Engineer: The most distinctive residue at this site is a tryptophan on the target, with an arginine right beside it in the sequence. The target is an EF-hand domain-containing protein from Neoptera, and the binder is a nanobody.

Target sequence: MRQTDVWRSCNKIRAAVFRTGVDLRRWLQPLDPRRTGLLSESQFVSVLAGPLRAAVALSADEIAQLADYFRAADGRVLYQQLCELIHGQSIVLHTF
Starting nanobody: EVQLVESGGGLVQAGGSLRLSCVASGITLSNNILAWYRQPPGNERDWVATIDRDIKLYADSVKGRFTVSRDNAKNTLYLQMNSLEPEDTATYYCWDLSNDIWGQGTLVTVSS

Modelled complex:
Amino acid sequence: MRQTDVWRSCNKIRAAVFRTGVDLRRWLQPLDPRRTGLLSESQFVSVLAGPLRAAVALSADEIAQLADYFRAADGRVLYQQLCELIHGQSIVLHTF
Amino acid sequence: EVQLVESGGGLVQAGGSLRLSCVASGITLSNNILAWYRQPPGNERDWVATIDRDIKLYADSVKGRFTVSRDNAKNTLYLQMNSLEPEDTATYYCWDLSNDIWGQGTLVTVSS
């Protein structure tokens, strides 16, 4: 997946966070009680395509592309890195 | 023992209304992310609605017809279903996403 496609999807998520107050960490971390920073792809997709879909409005293809971009060597998804990108530092959205 | 128990399902005619309840025991639902899912006969579970504090999210197929809410004093999650359609026929499940716990389901049948 190209870097620009990831940033476009992340911009949609940041806009949803701003509009709704959704906190990705509250939605994803409970599925990772050992705090590994990883979720299975099915766990990641289930949250994004299910309860979070109405806030963020990512397509199935966009969700799959995010999962691919954040995929760890063992096939799981580095969801903590996505959360840090969305909630940790906001300057990445800046176009100027 | 930690349990979520759904109730309020039944047979209703198209255009009718039902309110589902999900009562928790052994855990407190306040401040948790809670959801309703449904499983139509012969199909997979589909997301219906989610509540996170004051944030309420709905699947497109139910927007404007269904309302999710909670009563923290009763430790209960609700789903108000209005303008029911035959396509809403399913077993409805509540899910506490924060604890990853599911209820056993309540059947809703909508006849034409």

I number both chains sequentially, so the tryptophan is target W27 and its neighbor is target R26. How does the starting design meet them?

Analyst: Mostly through CDR2. Binder D52 forms a salt bridge with target R26 and a hydrogen bond to W27, while T50 and L57 also rest against W27. Binder I55 covers target T20, G21 and V22. From CDR1, the backbone of N31 hydrogen-bonds to R26, and I33 lies against R26 and W27. From CDR3, L97 touches W27 and D100 touches target L31. Framework residue W47 sits on target G50, P51 and A54. One awkward spot is binder R53, which lies against R26 although both are positively charged.

Every structure and outcome here is a model's prediction; no experiment has tested any of them.

Engineer: The first trial is D100R, in CDR3, which swaps a negative side chain for a longer, positive one. What does it do to the predicted interaction with the target?

Analyst: It tightens the interaction, by a plain margin in the predictions, and D100R joins the reference. D100 touched target L31; R100 lies against target P30 instead. Arginine's longer chain may offer more surface to this nonpolar patch, though one shifted contact explains only part of the gain.

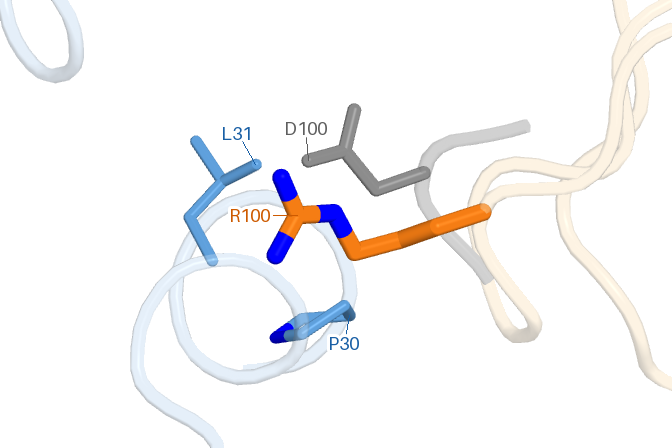
Close-up of D100R with target P30 and L31; the old side chain is gray, the new one orange and the target's residues blue. Dashes in these pictures mark polar contacts in a single prediction; the text goes by what most predictions agree on, which may be fewer bonds.

Engineer: Next is D52A in CDR2, which trims the aspartate to a methyl group. Is that a gain or a loss for predicted binding?

Analyst: Seemingly a loss, and a large one by the model's estimate. D52 holds the salt bridge with target R26 and the hydrogen bond to W27. Alanine can make neither with its side chain, which probably matters here. The model finds no placement for the variant that it trusts, so A52 has no contacts to report. The reference is unchanged.

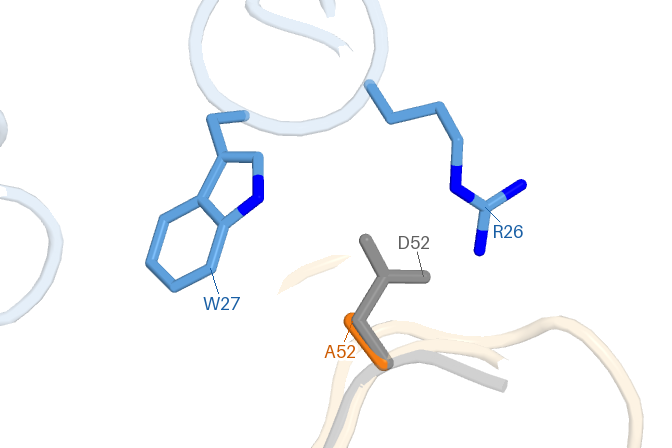
Close-up of D52A, laid onto the earlier design's pose, with target R26 and W27.

Engineer: Then D52L+R53G, neighbors in CDR2. Does this variant bind the target less or more avidly than the reference, as predicted?

Analyst: Less avidly, by a large predicted margin, so the reference stays. D52 again gives up its charge, this time to a greasy side chain. Binder R53 lies against target R26 despite the like charges, and its side chain also hydrogen-bonds to the backbone of target G21; glycine has no side chain to do either. The two losses can't be separated, and the variant's own pose is too uncertain to read.

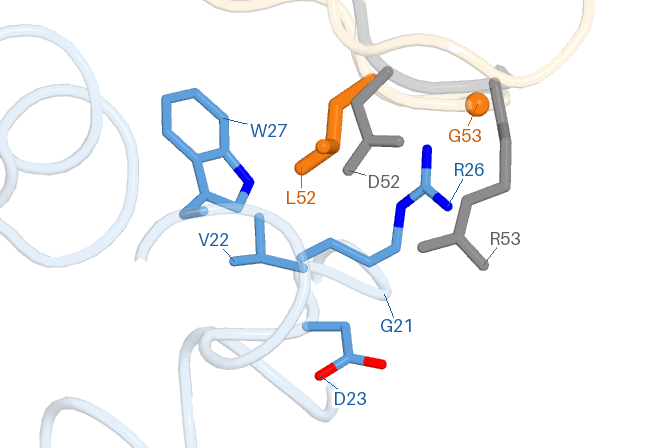
Close-up of D52L+R53G, laid onto the earlier design's pose, with target G21, V22, D23, R26 and W27.

Engineer: I55V+L97I makes two conservative swaps, one in CDR2 and one in CDR3. Does predicted binding drop?

Analyst: Yes, it drops, and the predicted fall is large. I55 covers target T20, G21 and V22, while L97 touches W27 and P30. Both replacements stay nonpolar, so lost greasiness is not the answer. Small changes in shape may matter, but the contacts don't show which swap does the harm, and the model is unsure of the new pose. The reference stands.

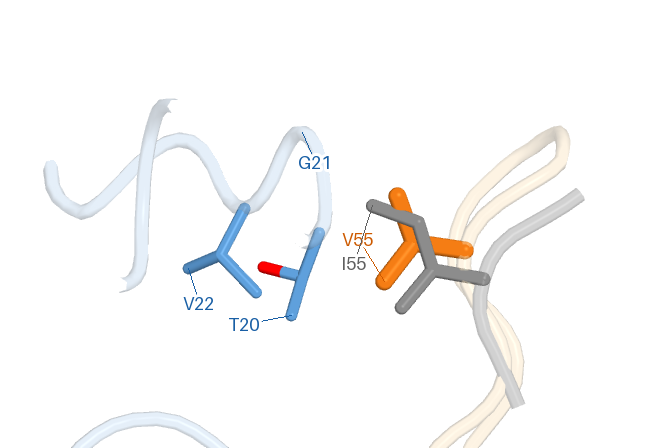
Close-up of I55V, with target T20, G21 and V22.

Engineer: I33L+D52A pairs a CDR1 change with the alanine from before. Would predicted binding suffer?

Analyst: Yes, binding would suffer badly, according to the model, and the reference is kept. I33 lies against target R26 and W27, and leucine is a close relative. D52A is already predicted to be very harmful alone, so this pair says little about leucine at 33. Again no reliable pose emerges.

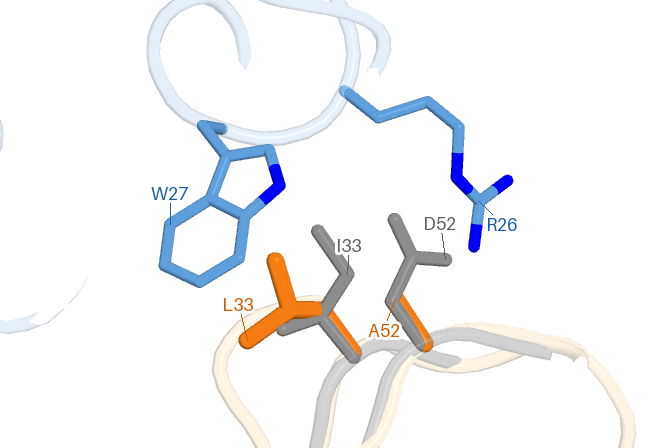
Close-up of I33L+D52A, laid onto the earlier design's pose, with target R26 and W27.

Engineer: I33Y tests that CDR1 position by itself, with a large aromatic ring. What does it do to the predicted interaction?

Analyst: It loosens the interaction greatly, in the model's view. Isoleucine fits against R26 and W27 in the reference; tyrosine is much bulkier and may simply be too large for the space. With no dependable pose for Y33, that remains an inference. The reference does not move.

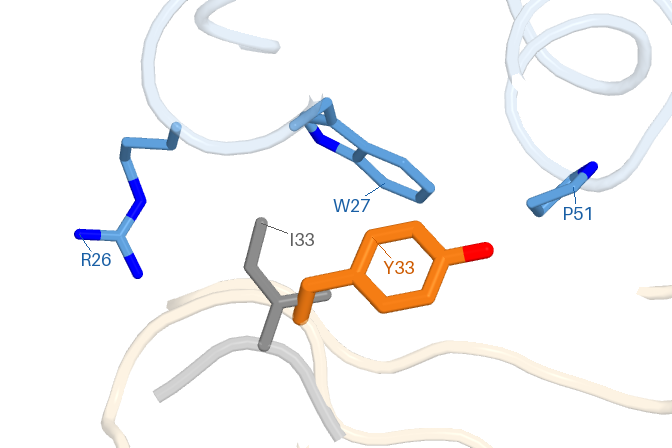
Close-up of I33Y, laid onto the earlier design's pose, with target R26, W27 and P51.

Engineer: D52N keeps nearly the size of the aspartate but removes its charge. A gain or a loss for predicted binding?

Analyst: Seemingly a loss, again a large one in the predictions. Asparagine can still hydrogen-bond, but it can't form the salt bridge with target R26. Since size hardly changes, the missing negative charge is the likely culprit. The model can't place this variant with confidence, and the reference remains.

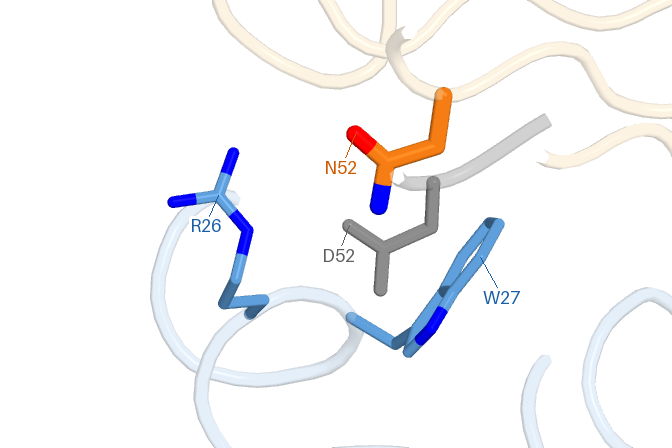
Close-up of D52N, with target R26 and W27.

Engineer: I33F returns to CDR1 with a ring that lacks tyrosine's hydroxyl. Is it predicted to bind less or more avidly than the reference?

Analyst: Less avidly, and by a wide predicted margin. Phenylalanine is nonpolar like isoleucine, so the hydroxyl can't be the only problem with tyrosine. Bulk beside R26 and W27 is the reason that fits both, although F33 has no trustworthy contacts to confirm it. The reference holds its place.

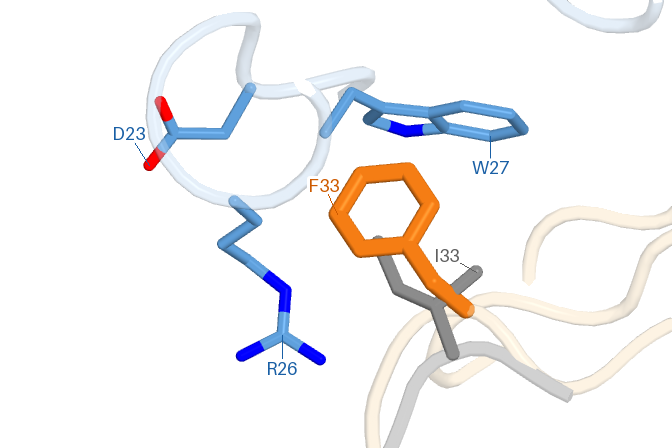
Close-up of I33F, laid onto the earlier design's pose, with target D23, R26 and W27.

Engineer: N32D+I33Y brings the tyrosine back with a new negative charge next to it. Does predicted binding drop?

Analyst: Yes, it drops far below the reference, which is retained. N32 only grazes target R26, and a nearby negative charge might have been expected to suit that arginine. It doesn't rescue the tyrosine in the model, which was predicted to be very harmful alone. The effect of N32D itself stays unknown, as does the pose.

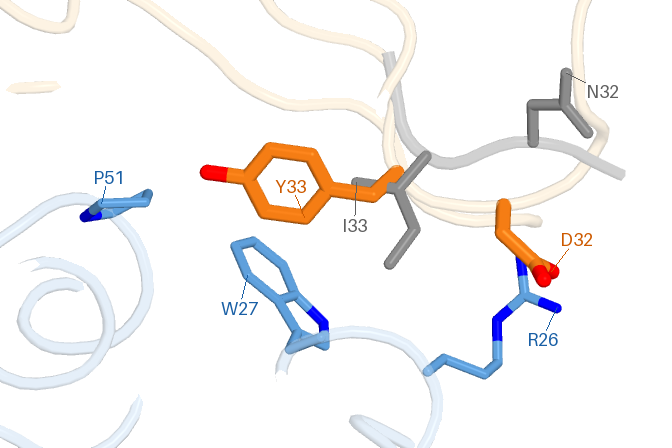
Close-up of N32D+I33Y, laid onto the earlier design's pose, with target R26, W27 and P51.

Engineer: L97K puts a positive charge in CDR3 where a leucine touches W27 and P30. Would predicted binding suffer?

Analyst: Yes, binding would suffer heavily, by the model's reckoning. The leucine's nonpolar contacts give way to a charged side chain with positive R26 close by, so repulsion is a plausible cause. No settled pose shows where K97 would go. The reference is untouched.

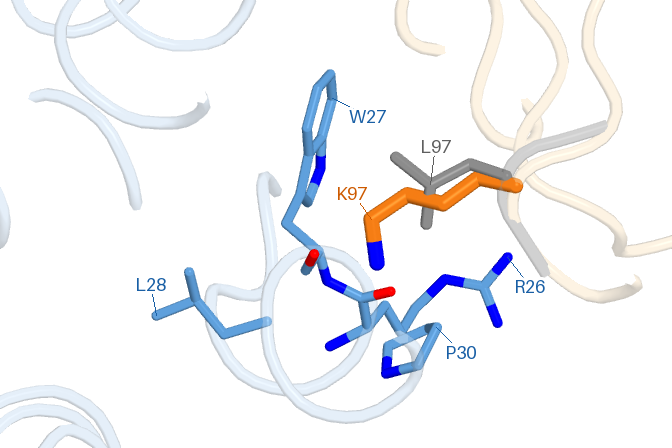
Close-up of L97K, laid onto the earlier design's pose, with target R26, W27, L28 and P30.

Engineer: D52W sets a big aromatic in CDR2 near the target's own tryptophan. What does it do to the predicted interaction?

Analyst: It loosens the interaction sharply, as modelled, and the reference stays put. One might hope for ring contacts with W27, but the salt bridge with R26 goes, as it does in every replacement of D52 so far. Tryptophan's size may add to the trouble; the model commits to no pose that would tell.

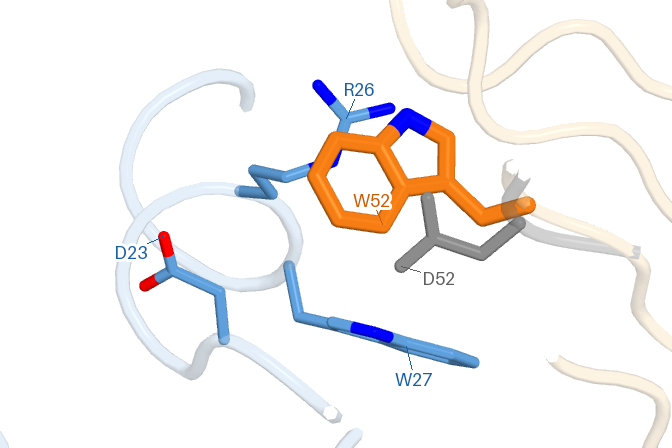
Close-up of D52W, laid onto the earlier design's pose, with target D23, R26 and W27.

Engineer: I33P places a compact, rigid residue in CDR1. A gain or a loss for predicted binding?

Analyst: Seemingly a gain, and a large one in the predictions, so I33P is carried forward. P33 touches the same two residues, R26 and W27. The visible changes lie elsewhere: binder D46 gains a salt bridge with target R53, W47 now also touches that arginine, and the side chain of T50 hydrogen-bonds to the backbone of target P51. In exchange, binder R53 loses its hydrogen bond to G21, and L57 no longer touches W27. Proline's compactness may let the binder settle differently, but its own contacts don't explain the gain.

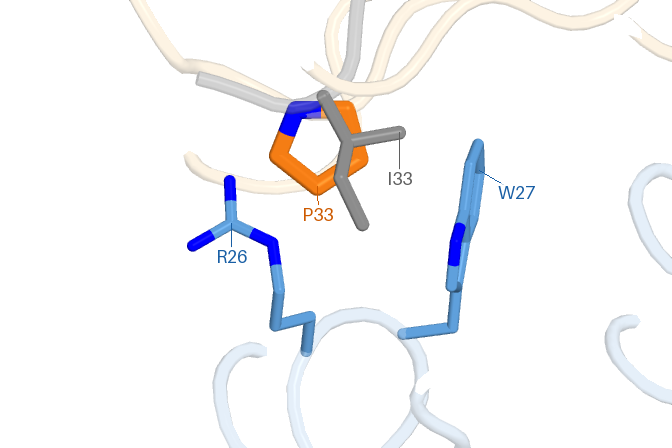
Close-up of I33P, with target R26 and W27.

Engineer: On that new reference, D52I+I55Y changes two CDR2 residues. Is the variant predicted to bind less or more avidly?

Analyst: Less avidly, with a large predicted deficit. D52 still has its salt bridge with R26 and hydrogen bond to W27, and isoleucine can replace neither. I55 rests on target G21 and V22, where tyrosine is larger and more polar. The D52 change probably contributes, but the pair can't be split and its pose is unclear. The reference stays with I33P.

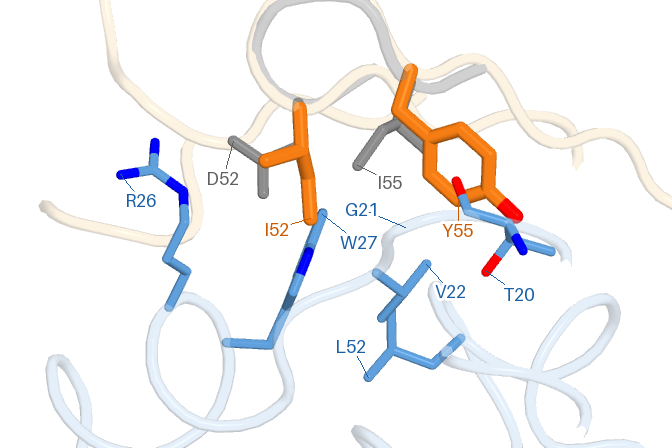
Close-up of D52I+I55Y, laid onto the earlier design's pose, with target T20, G21, V22, R26, W27 and L52.

Engineer: K56L+L97N combines a CDR2 swap with a polar residue in CDR3. Does predicted binding drop?

Analyst: No, it climbs plainly in the model, and both mutations enter the reference. Position 56 has no steady target contact before or after. At 97, leucine's contacts with W27, P30 and L31 give way to side-chain hydrogen bonds to the backbone of R26 and W27, with W27 still touched. R100 also reaches target P33. The new hydrogen bonds are a likely source of the gain, but K56L was not tried alone, so its share is unknown.

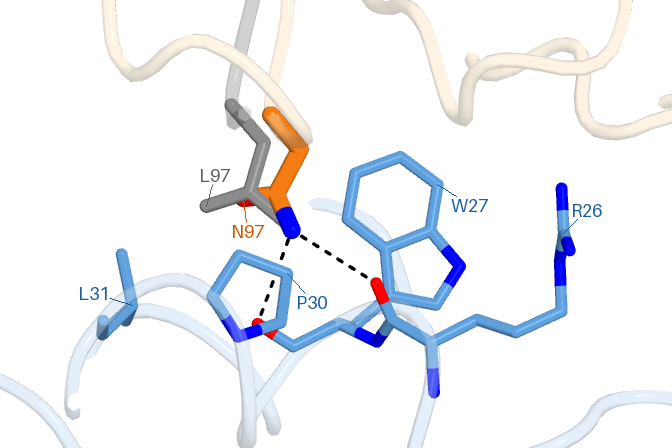
Close-up of L97N, with target R26, W27, P30 and L31.

Engineer: N97D then exchanges that asparagine for a charged residue of similar size. Would predicted binding suffer?

Analyst: Yes, binding would suffer greatly, on the model's evidence. The shape barely changes, so the added negative charge is the likely problem: a neutral amide seems to suit the backbone of R26 and W27 better. The model gives D97 no firm position, and N97 stays in the reference.

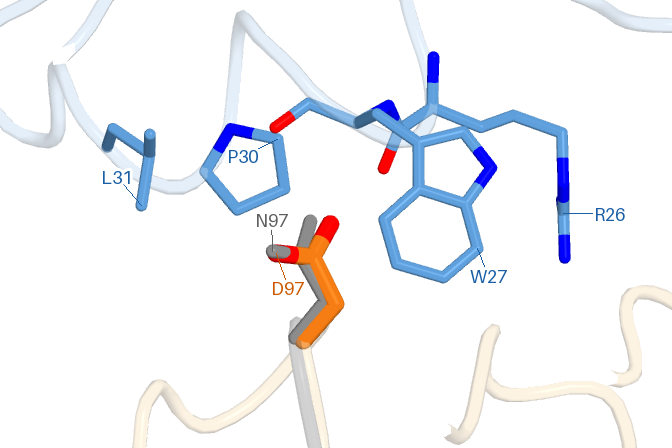
Close-up of N97D, laid onto the earlier design's pose, with target R26, W27, P30 and L31.

Engineer: N32H+N97S alters CDR1 and CDR3 together. What does it do to the predicted interaction?

Analyst: It loosens the interaction severely, as predicted, and the binder shifts to a different pose. S97 now hydrogen-bonds to the backbone of target S42 and touches S42 and S46, away from R26 and W27. H32 has no steady contact. Serine is shorter than asparagine and may not hold the original spot, but N32H could share the blame. The reference is kept.

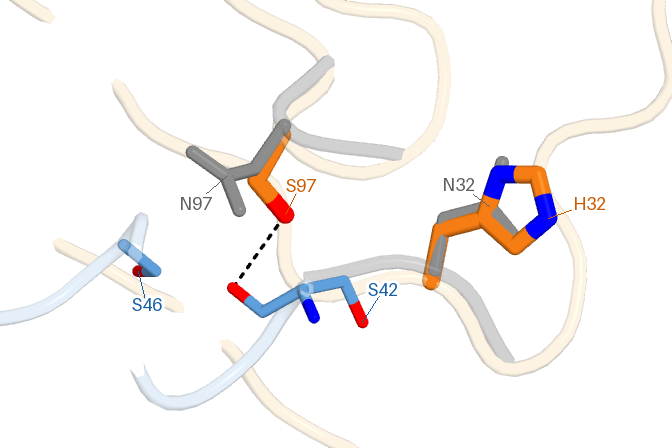
Close-up of N32H+N97S, with the old binder laid onto the new pose and target S42 and S46.

Engineer: L57V shortens a nonpolar side chain at the end of CDR2. A gain or a loss for predicted binding?

Analyst: Seemingly a loss, and a surprisingly large one in the predictions. L57 touches target L52 and A55; V57 touches A54 and A55, so L52 is given up. D52 also loses its hydrogen bond to W27. Valine's smaller size may leave the contact with L52 unfilled, though these modest changes hardly account for so big a fall. Leucine remains in the reference.

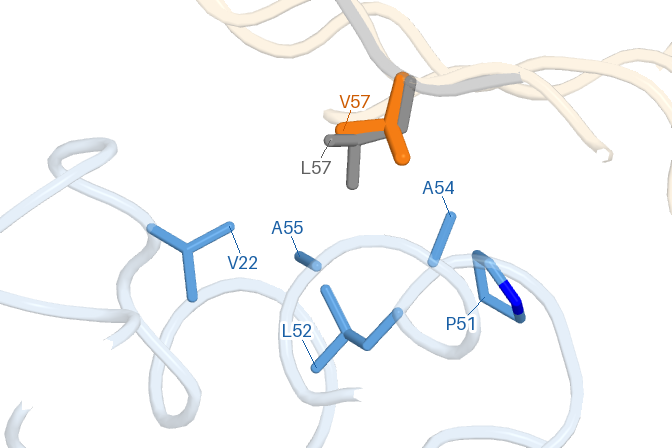
Close-up of L57V, with target V22, P51, L52, A54 and A55.

Engineer: N32P+L34Q makes two changes within CDR1. Is it predicted to bind less or more avidly than the reference?

Analyst: Less avidly, by a large modelled margin, so the reference stands. N32 has only slight contact with R26, and L34 only slight contact with W27. Such faint contacts don't explain the size of the loss, and neither mutation can be singled out. The new pose is not reliable either.

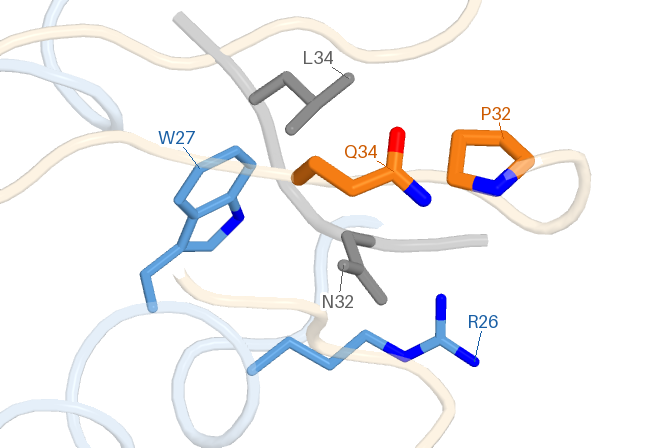
Close-up of N32P+L34Q, with target R26 and W27.

Engineer: A35P+N97S puts a proline at the end of CDR1 and brings serine back to CDR3. Does predicted binding drop?

Analyst: Yes, it drops a long way in the predictions, and the reference is unchanged. A35 merely brushes W27, whereas N97 hydrogen-bonds to the backbone of R26 and W27. Serine's shorter reach could again be at fault, but A35P may contribute, and no clear pose separates them.

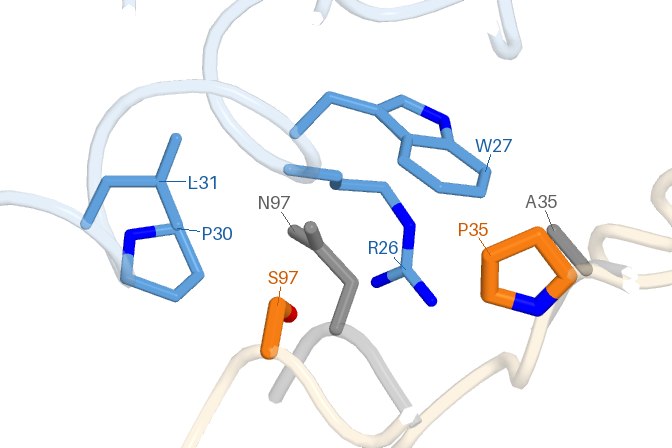
Close-up of A35P+N97S, laid onto the earlier design's pose, with target R26, W27, P30 and L31.

Engineer: Which design is the best overall, then?

Analyst: The reference with D100R, I33P, K56L and L97N, which is predicted to be far better than the start.

Final nanobody: EVQLVESGGGLVQAGGSLRLSCVASGITLSNNPLAWYRQPPGNERDWVATIDRDILLYADSVKGRFTVSRDNAKNTLYLQMNSLEPEDTATYYCWDNSNRIWGQGTLVTVSS

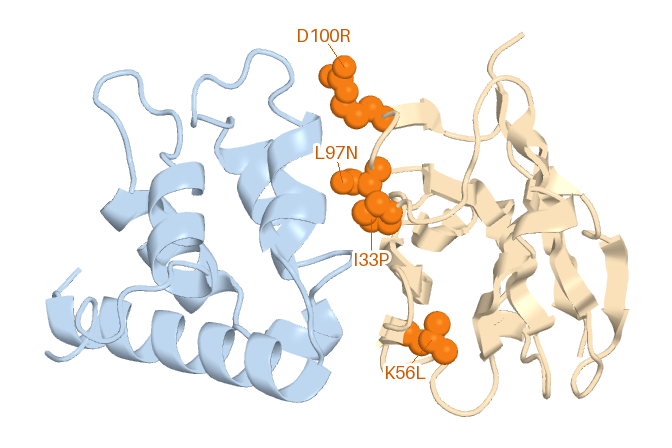
The whole final complex, with the target pale blue, the binder pale orange and the side chains that differ from the start shown as orange spheres.

Engineer: What does this target want from a binder?

Analyst: Above all, the predictions favor a negative charge facing target R26. Aspartate at 52 supplies it and also hydrogen-bonds to W27; no replacement tried there survives, alone or in combination, not even the similarly sized asparagine. At 33, they favor compact proline against R26 and W27 and disfavor bulky aromatics; leucine was never tested alone. At 97, they favor a neutral side chain that can hydrogen-bond to the backbone of R26 and W27. Asparagine does this, lysine and aspartate fare badly, and serine looks poor, though only in pairs.

Around that core, leucine at 57 is preferred to valine, and arginine at 100 suits the patch of P30, L31 and P33. Isoleucine at 55 is worth keeping over G21 and V22, though its replacements were tried only alongside other mutations. W47, T50 and D46 add contacts with the target's 50–54 stretch but were never varied. What to avoid is losing the charge at 52, crowding position 33, or putting a charge at 97.